Side-chain edits in a minibinder against a haloacid dehalogenase-like hydrolase

The target is a haloacid dehalogenase-like family hydrolase from Pseudomonas amygdali.

Target sequence: MSIKNAVRGSVRMSHVQAVIFDAFGTIIRIENARHPFRQLLKLGIAQGRRPRSDDASALMSHPWSLAQAADHFGIDVPPTELARIESELDAELAGVQPFTDALSCIEALQARGLKVAVCSNLARPYGAAVKRIFPGLESYGFSYEIGTLKPDRRISTMQC

Starting binder sequence: MSLEIRLREFPTFPSERGRTKVAVLRTSDGDYIVVIFNADDFDDEFFRRFLFKLLNEPVEFKII

In silico complex, binder last:
């Protein structure tokens, strides 16, 4: 049965248990993108590492720092280059901003007693930024934590 | 469990970005979970894993 149009029924707020938001692009944005993990992967390419189709997925399913990601990818990063890319990450994180209507919406939902959570596919450093800007949520479902705690049986079977 | 419902009572909806979508899931208790996300950034596979962890049961849903 096709569900191309909006469902006609209504849900009263008294029956809503929780509201879950995606993070980047929905409640939060990056004002000045620097792409620090892309810069790291470019260093790997310059050293002869062949990019893999799952590089981005790996970064978002493990709780890696930049240095840990470099180590796991086998990328030899001189200390001065690592410091430079870490500075780019810090600058990007400093430019993370909430959407104003998301702040208002979440405040209103919590004032009504609804549980509010975030569910986001992201690398570890960005999770701290989300918590800094939207503290006090009921739950934070970050891919780098969920993928690290233990694979669900469904995760292993669904990677094809 | 697969359900799509438009909520008319949300105070302010991030839908002003033009690409925000809403999915509504009904729990086994008969309550609802509302999911608000940007279609450009949505990862269906990861979201299913999060919902499975949260609800302790498999979830099917559709984006409207």
């Amino acid at each position: 049965m096709s569900i191309k149009n909006a469902v006609r029924g209504s849900v009263r707020m008294s029956h809503v248990q929780a509201v879950i938001f995606d993070a980047f692009g929905t409640i939060i944005r990056i004002e000045n993108a620097r792409h620090p993990f892309r810069q790291l992967l470019k260093l790997g390419i310059a050293q002869g590492r062949r990019p893999r189709s799952d590089d981005a997925s790996a970064l978002m399913s493990h709780p890696w720092s930049l240095a840990q990601a470099a180590d796991h990818f086998g990328i030899d990063v001189p200390p001065t280059e690592l410091a430079r890319i870490e500075s780019e990450l810090d600058a990007e994180l400093a430019g993370v901003q909430p959407f104003t209507d998301a702040l208002s919406c979440i405040e209103a939902l919590q004032a009504r007693g609804l549980k509010v959570a975030v569910c986001s596919n992201l690398a570890r450093p960005y999770g701290a930024a989300v918590k800094r800007i939207f503290p006090g949520l009921e739950s934070y479902g970050f891919s780098y934590e969920i993928g690290t705690l233990k694979p669900d049986r469904r995760i292993s079977t669904m990677q094809c | 469990m697969s359900l799509e419902i438009r909520l008319r009572e949300f105070p302010t909806f991030p839908s002003e970005r033009g690409r925000t979508k809403v999915a509504v899931l009904r729990t086994s208790d008969g309550d609802y979970i509302v999911v608000i996300f940007n279609a450009d950034d949505f990862d269906d596979e990861f979201f299913r894993r999060f919902l499975f962890k949260l609800l302790n049961e498999p979830v099917e849903f559709k984006i409207i």

Nothing here is measured in a laboratory: all structures and outcomes are computed predictions.

1. The first variant combines Y32S and V35Q in the binder's second strand. Y32 rests against target V11, H15 and V16, with backbone hydrogen bonds to H15 and Q17, while V35 grazes target I20. With both edits, predicted affinity falls, and the starting design is kept. No reliable pose emerges, so lost aromatic packing is only a possible cause.

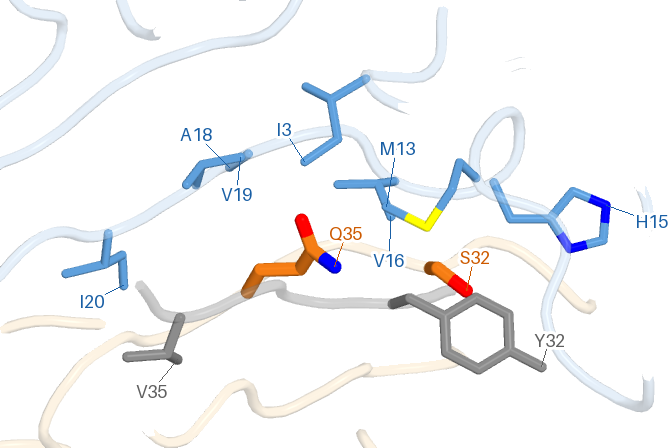
Y32S and V35Q near target H15, V16 and I20, with old side chains gray, new ones orange and target residues blue. These views use one predicted model apiece and draw its polar contacts as dashes; the text goes by what most predictions agree on, which may be fewer bonds.

2. I5Y alters a loop residue lying against target V11. Its computed effect is to leave binding much as it is, and it is not retained. The tyrosine finds no lasting partner, but in a shifted pose binder E16 and L54 reach target F99 and I20, perhaps offsetting the loss.

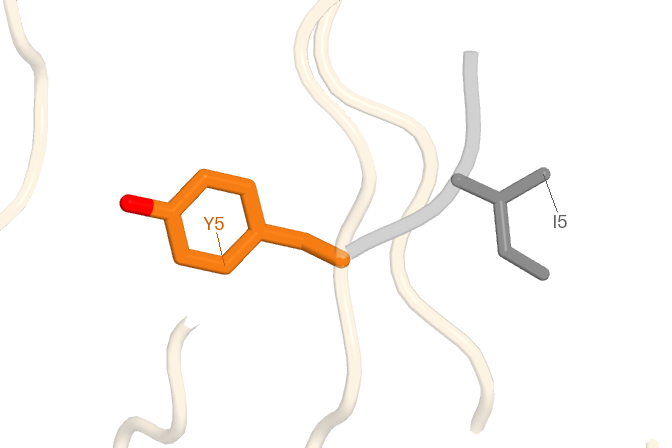
I5Y, with the old binder superposed on the new pose and no target residue close enough to draw.

3. I64Y changes the last residue of the third strand, which has no stable target contact. Per the model, it probably leaves recognition intact, and I64 stays. The variant cannot be placed with confidence, although the result fits a position outside the interface.

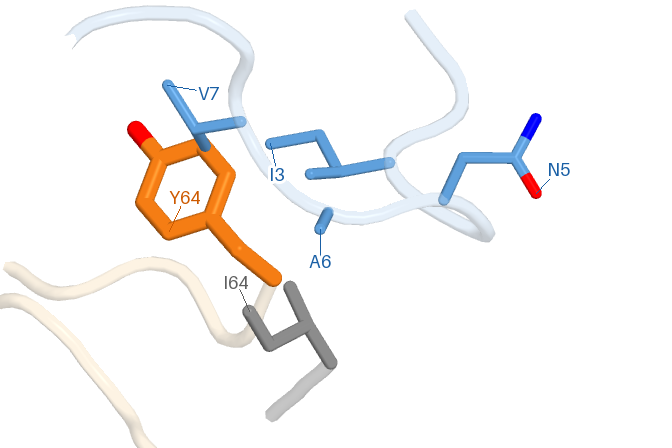
I64Y laid onto the earlier pose, near target I3, N5, A6 and V7.

4. R17Q replaces a loop arginine that touches target T26 and F99, hydrogen-bonds to the T26 backbone and forms a salt bridge with D101. Taken alone, this variant may well bind as tightly as the best design so far, by prediction, and is not adopted. The pose moves and glutamine keeps none of these contacts, which suggests that they are dispensable here.

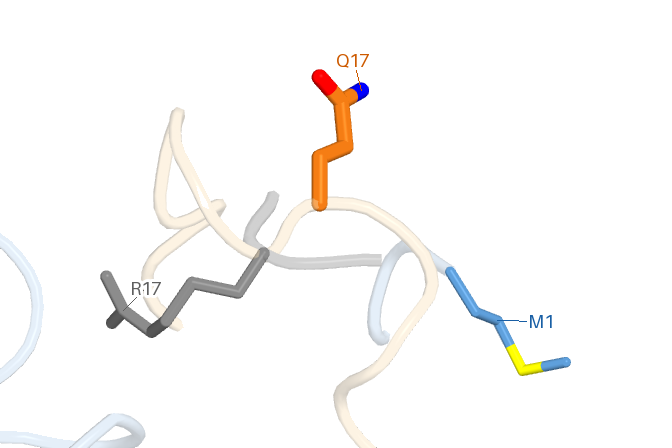
R17Q near target M1, with the old binder superposed on the new pose.

5. R17K, Y32H and I64R together alter the arginine paired with target D101, the tyrosine on target V11, H15 and V16, and the uninvolved terminus. With these edits, modelled affinity falls, and they are dropped. The pose is uncertain. Both variants that replace Y32 fare worse, hinting that tyrosine matters, but neither isolates it.

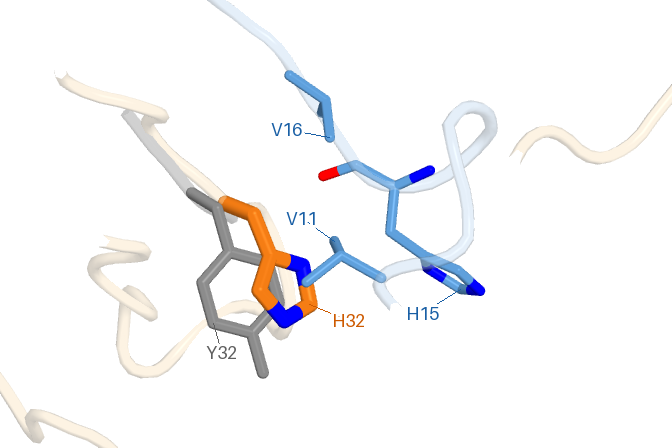
Y32H beside target V11, H15 and V16.

6. E9I, V35T and F37L change residues with only glancing contacts: loop residue E9 with target V11, R12, M13 and R112, and second-strand V35 with target I20 and F37 with target D22 and T26. Their predicted effect is to weaken binding, and none is kept. Without a dependable pose, contacts cannot explain the loss.

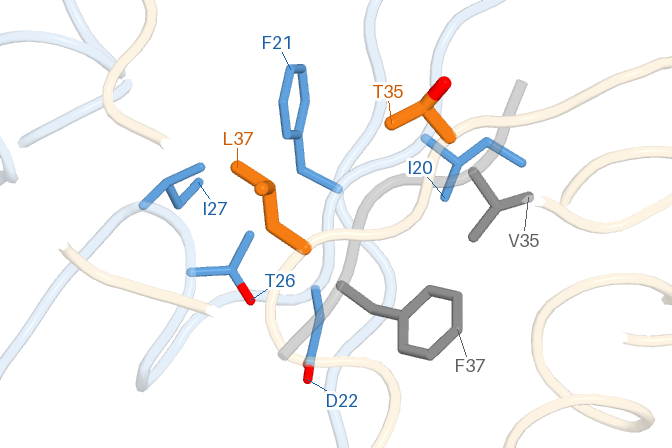
F37L and V35T laid onto the earlier pose, near target I20, D22 and T26.

7. E4V removes a loop charge that brushes target V7. Per the model, recognition is probably unchanged, and E4 remains. The pose shifts and binder R49 meets target I146, but the valine has no steady partner, so its hydrophobic surface presumably goes unused.

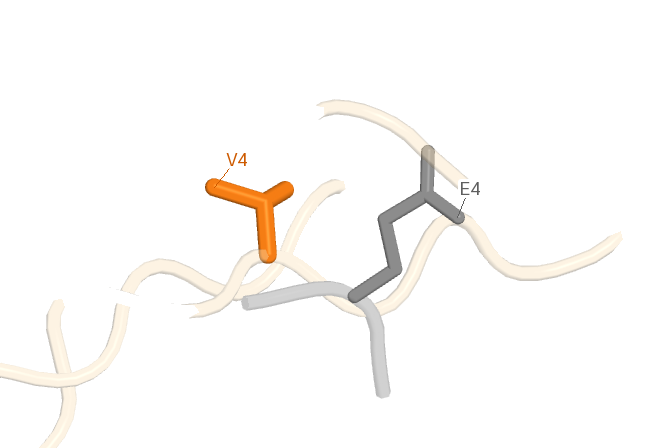
E4V, with the old binder superposed on the new pose and no target residue within drawing range.

8. L51V shortens a helix residue that just reaches target I20. In the prediction, this variant may well bind as tightly as the best design so far, which remains the starting sequence. Valine makes no lasting contact, and binder F50 leaves target I146 as the pose moves. The leucine's light touch apparently contributes little.

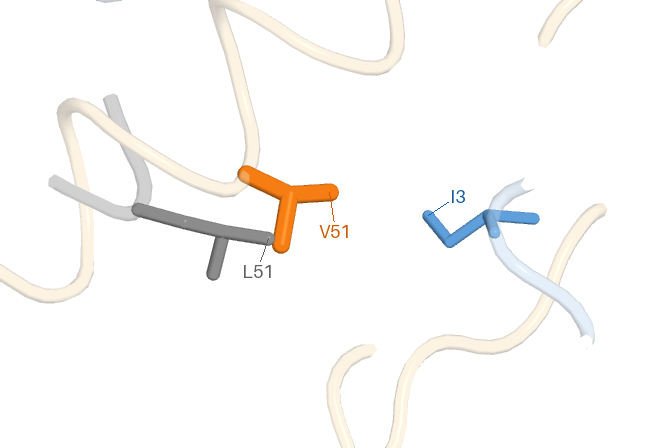
L51V near target I3, with the old binder superposed on the new pose.

9. D41S and P58E both fall in loops. Binder D41 lies close to the like-charged target D22, whereas P58 has no stable contact. With the pair, predicted affinity rises sharply, and both edits are carried forward. Neither new residue steadily touches the target, but in the shifted pose binder E16, V24 and I36 meet target F99, V11 and I3, respectively. Relief of repulsion between the carboxylates is a plausible cause, though P58E may also contribute.

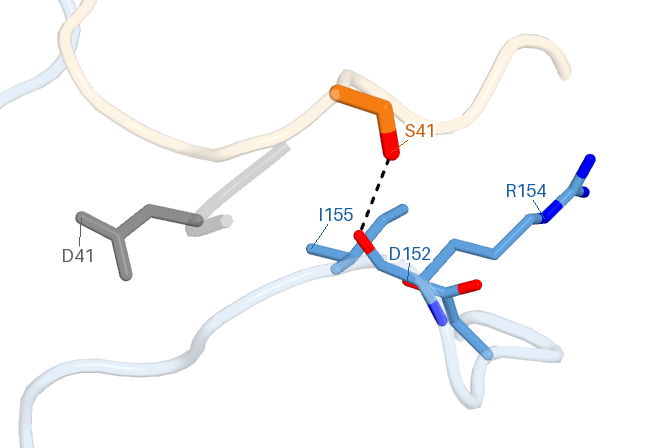
D41S near target D152, R154 and I155, with the old binder superposed on the new pose.

10. F46L edits a helix residue nestled against target C119, S120, N121, F142, S143 and I146. What it does to modelled binding is strengthen it, and it is retained. Leucine keeps all these partners except F142, and the pose adjusts so that binder F10 lies against target M13, V19 and L109. A smaller aliphatic side chain may fit this partly polar patch better than a rigid ring.

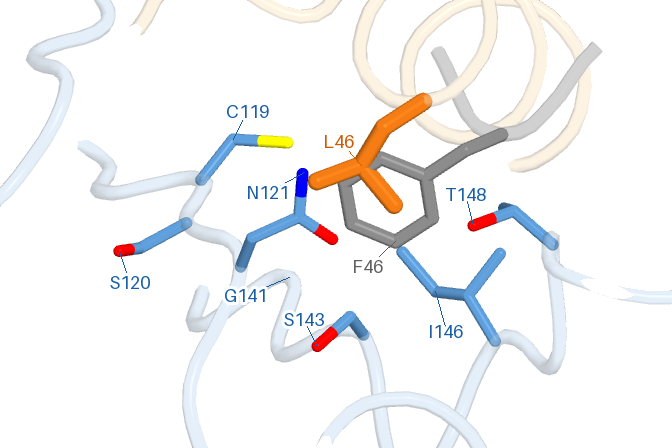
F46L among target C119, S120, N121, S143 and I146.

11. The next variant combines E9K, the reversion L46F, and F50Y. E9 now lacks a steady partner, L46 occupies the patch just described, and helix residue F50 covers target I20, A117, C119, S139, Y140, G141 and I146. Per the model, the combination probably impairs recognition severely, and it is discarded. Y50 hydrogen-bonds to target S139 but loses A117 and Y140, and binder F10 loses its recent gains. Undoing F46L probably explains part of the drop, and burying a hydroxyl may add to it.

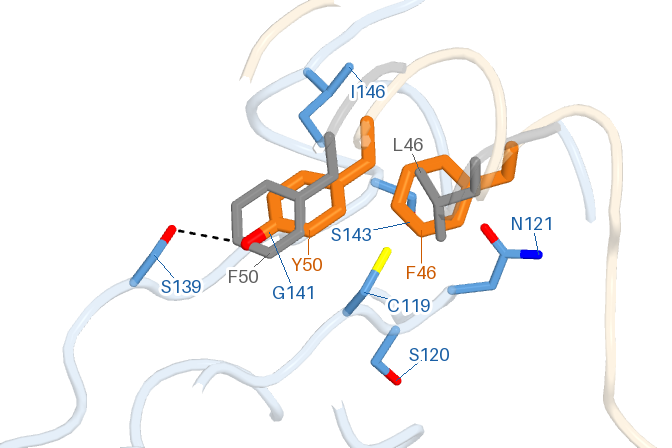
F50Y and L46F beside target C119, N121, S139 and I146.

12. L7E, V22R and V35A change a loop leucine that grazes target V11, a first-strand valine without stable contact, and the valine that brushes target I20. This variant may well bind more tightly than the best design so far, as computed, and replaces it. E7 and R22 have no steady partners, and A35 still skims target I20. Elsewhere, binder E45 gains target K150 and F50 gains target V118. These contacts do not reveal which edit helps.

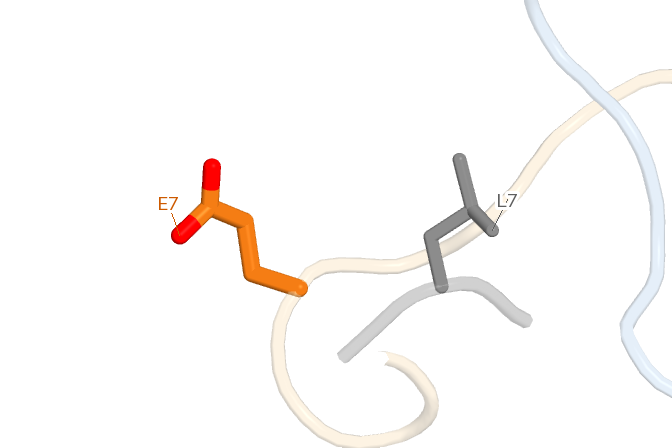
L7E, with the old binder superposed on the new pose and no target residue near enough to show.

13. E45D shortens the helix glutamate lying against target K150. With this edit, expected affinity stays about where it was, and E45 is kept. Aspartate forms a salt bridge with target R153 in a shifted pose, perhaps an even exchange of one basic neighbour for another.

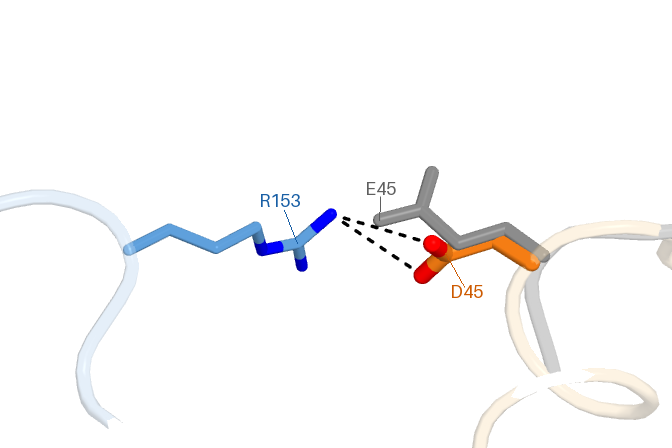
E45D and target R153, with the old binder superposed on the new pose.

14. E60R reverses the charge of a loop residue lightly touching target K4 and N5. Its predicted effect is to weaken binding, and it is dropped. Arginine finds no stable partner, and the contacts with target K150 and V118 disappear as the pose moves. A positive charge may be unwelcome near target K4.

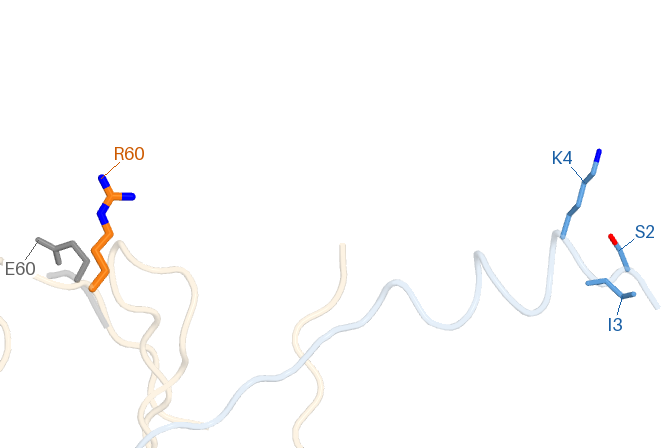
E60R near target S2, I3 and K4.

15. L3R and F37A replace a loop leucine skimming target G9, S10 and V11 and a strand phenylalanine now resting on target D22. Per the model, they probably impair recognition, and neither is retained. A37 still touches target D22, but R3 reaches target P51, and binder P11 and F13 leave target C105, F21 and A102 for other partners. This rearranged loop may fit less well, although either edit could be responsible.

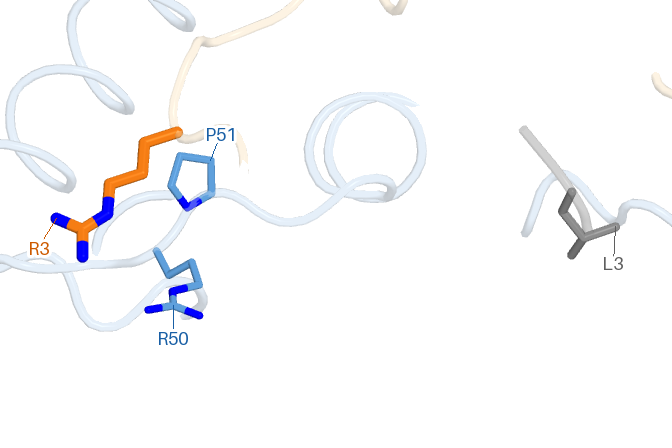
L3R near target R50 and P51, with the old binder superposed on the new pose.

16. F47L changes a helix residue set against target I20. Taken alone, it may well bind far less tightly than the best design so far, according to the prediction, so F47 stays. Leucine makes no steady contact, the pose shifts, and binder D31 loses target Q17. The ring's reach or bulk probably helps seat the helix, so a substitution that suits position 46 does not transfer to its neighbour.

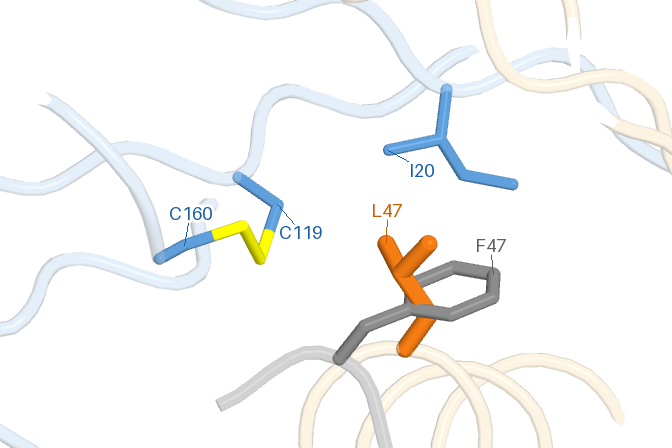
F47L near target I20, C119 and C160.

17. T20M lengthens a first-strand residue that has no lasting target contact. With this edit, predicted affinity rises, and it is adopted. Methionine settles against target T26, although binder F50 loses target V118 in the adjusted pose. The longer, flexible side chain probably spans a gap that threonine cannot.

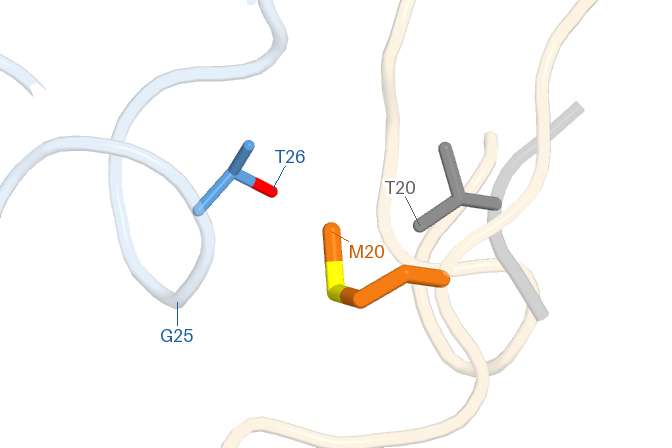
T20M beside target G25 and T26.

The best design overall carries L7E, T20M, V22R, V35A, D41S, F46L and P58E. It is predicted to bind far better than the starting design, through a confidently modelled interface.

Final binder sequence: MSLEIREREFPTFPSERGRMKRAVLRTSDGDYIVAIFNADSFDDELFRRFLFKLLNEEVEFKII

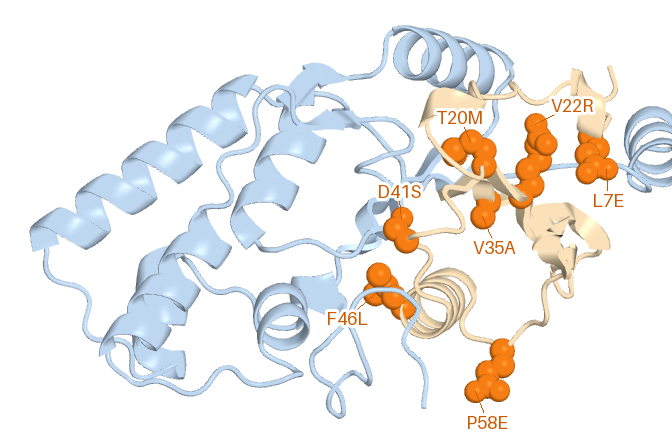
The final complex, with the target pale blue, the binder pale orange and side chains that differ from the start as orange spheres.

The predictions favor a binder whose second strand pairs, through the backbones of positions 32, 34 and 36, with the target stretch from H15 to D22. Tyrosine at 32 and a small nonpolar residue at 35 appear preferable, though only combined edits support this. On the binder's helix, they favor leucine at 46 and phenylalanine at 47 and probably 50, covering the surface around target I20, C119 and I146. Methionine at 20 adds packing against target T26, which binder F13 and R17 also touch, although the R17 salt bridge appears optional in the starting design. The predictions argue against leucine at 47, arginine at 60 and, less certainly, an acid at 41, where the final design's serine hydrogen-bonds to target D22.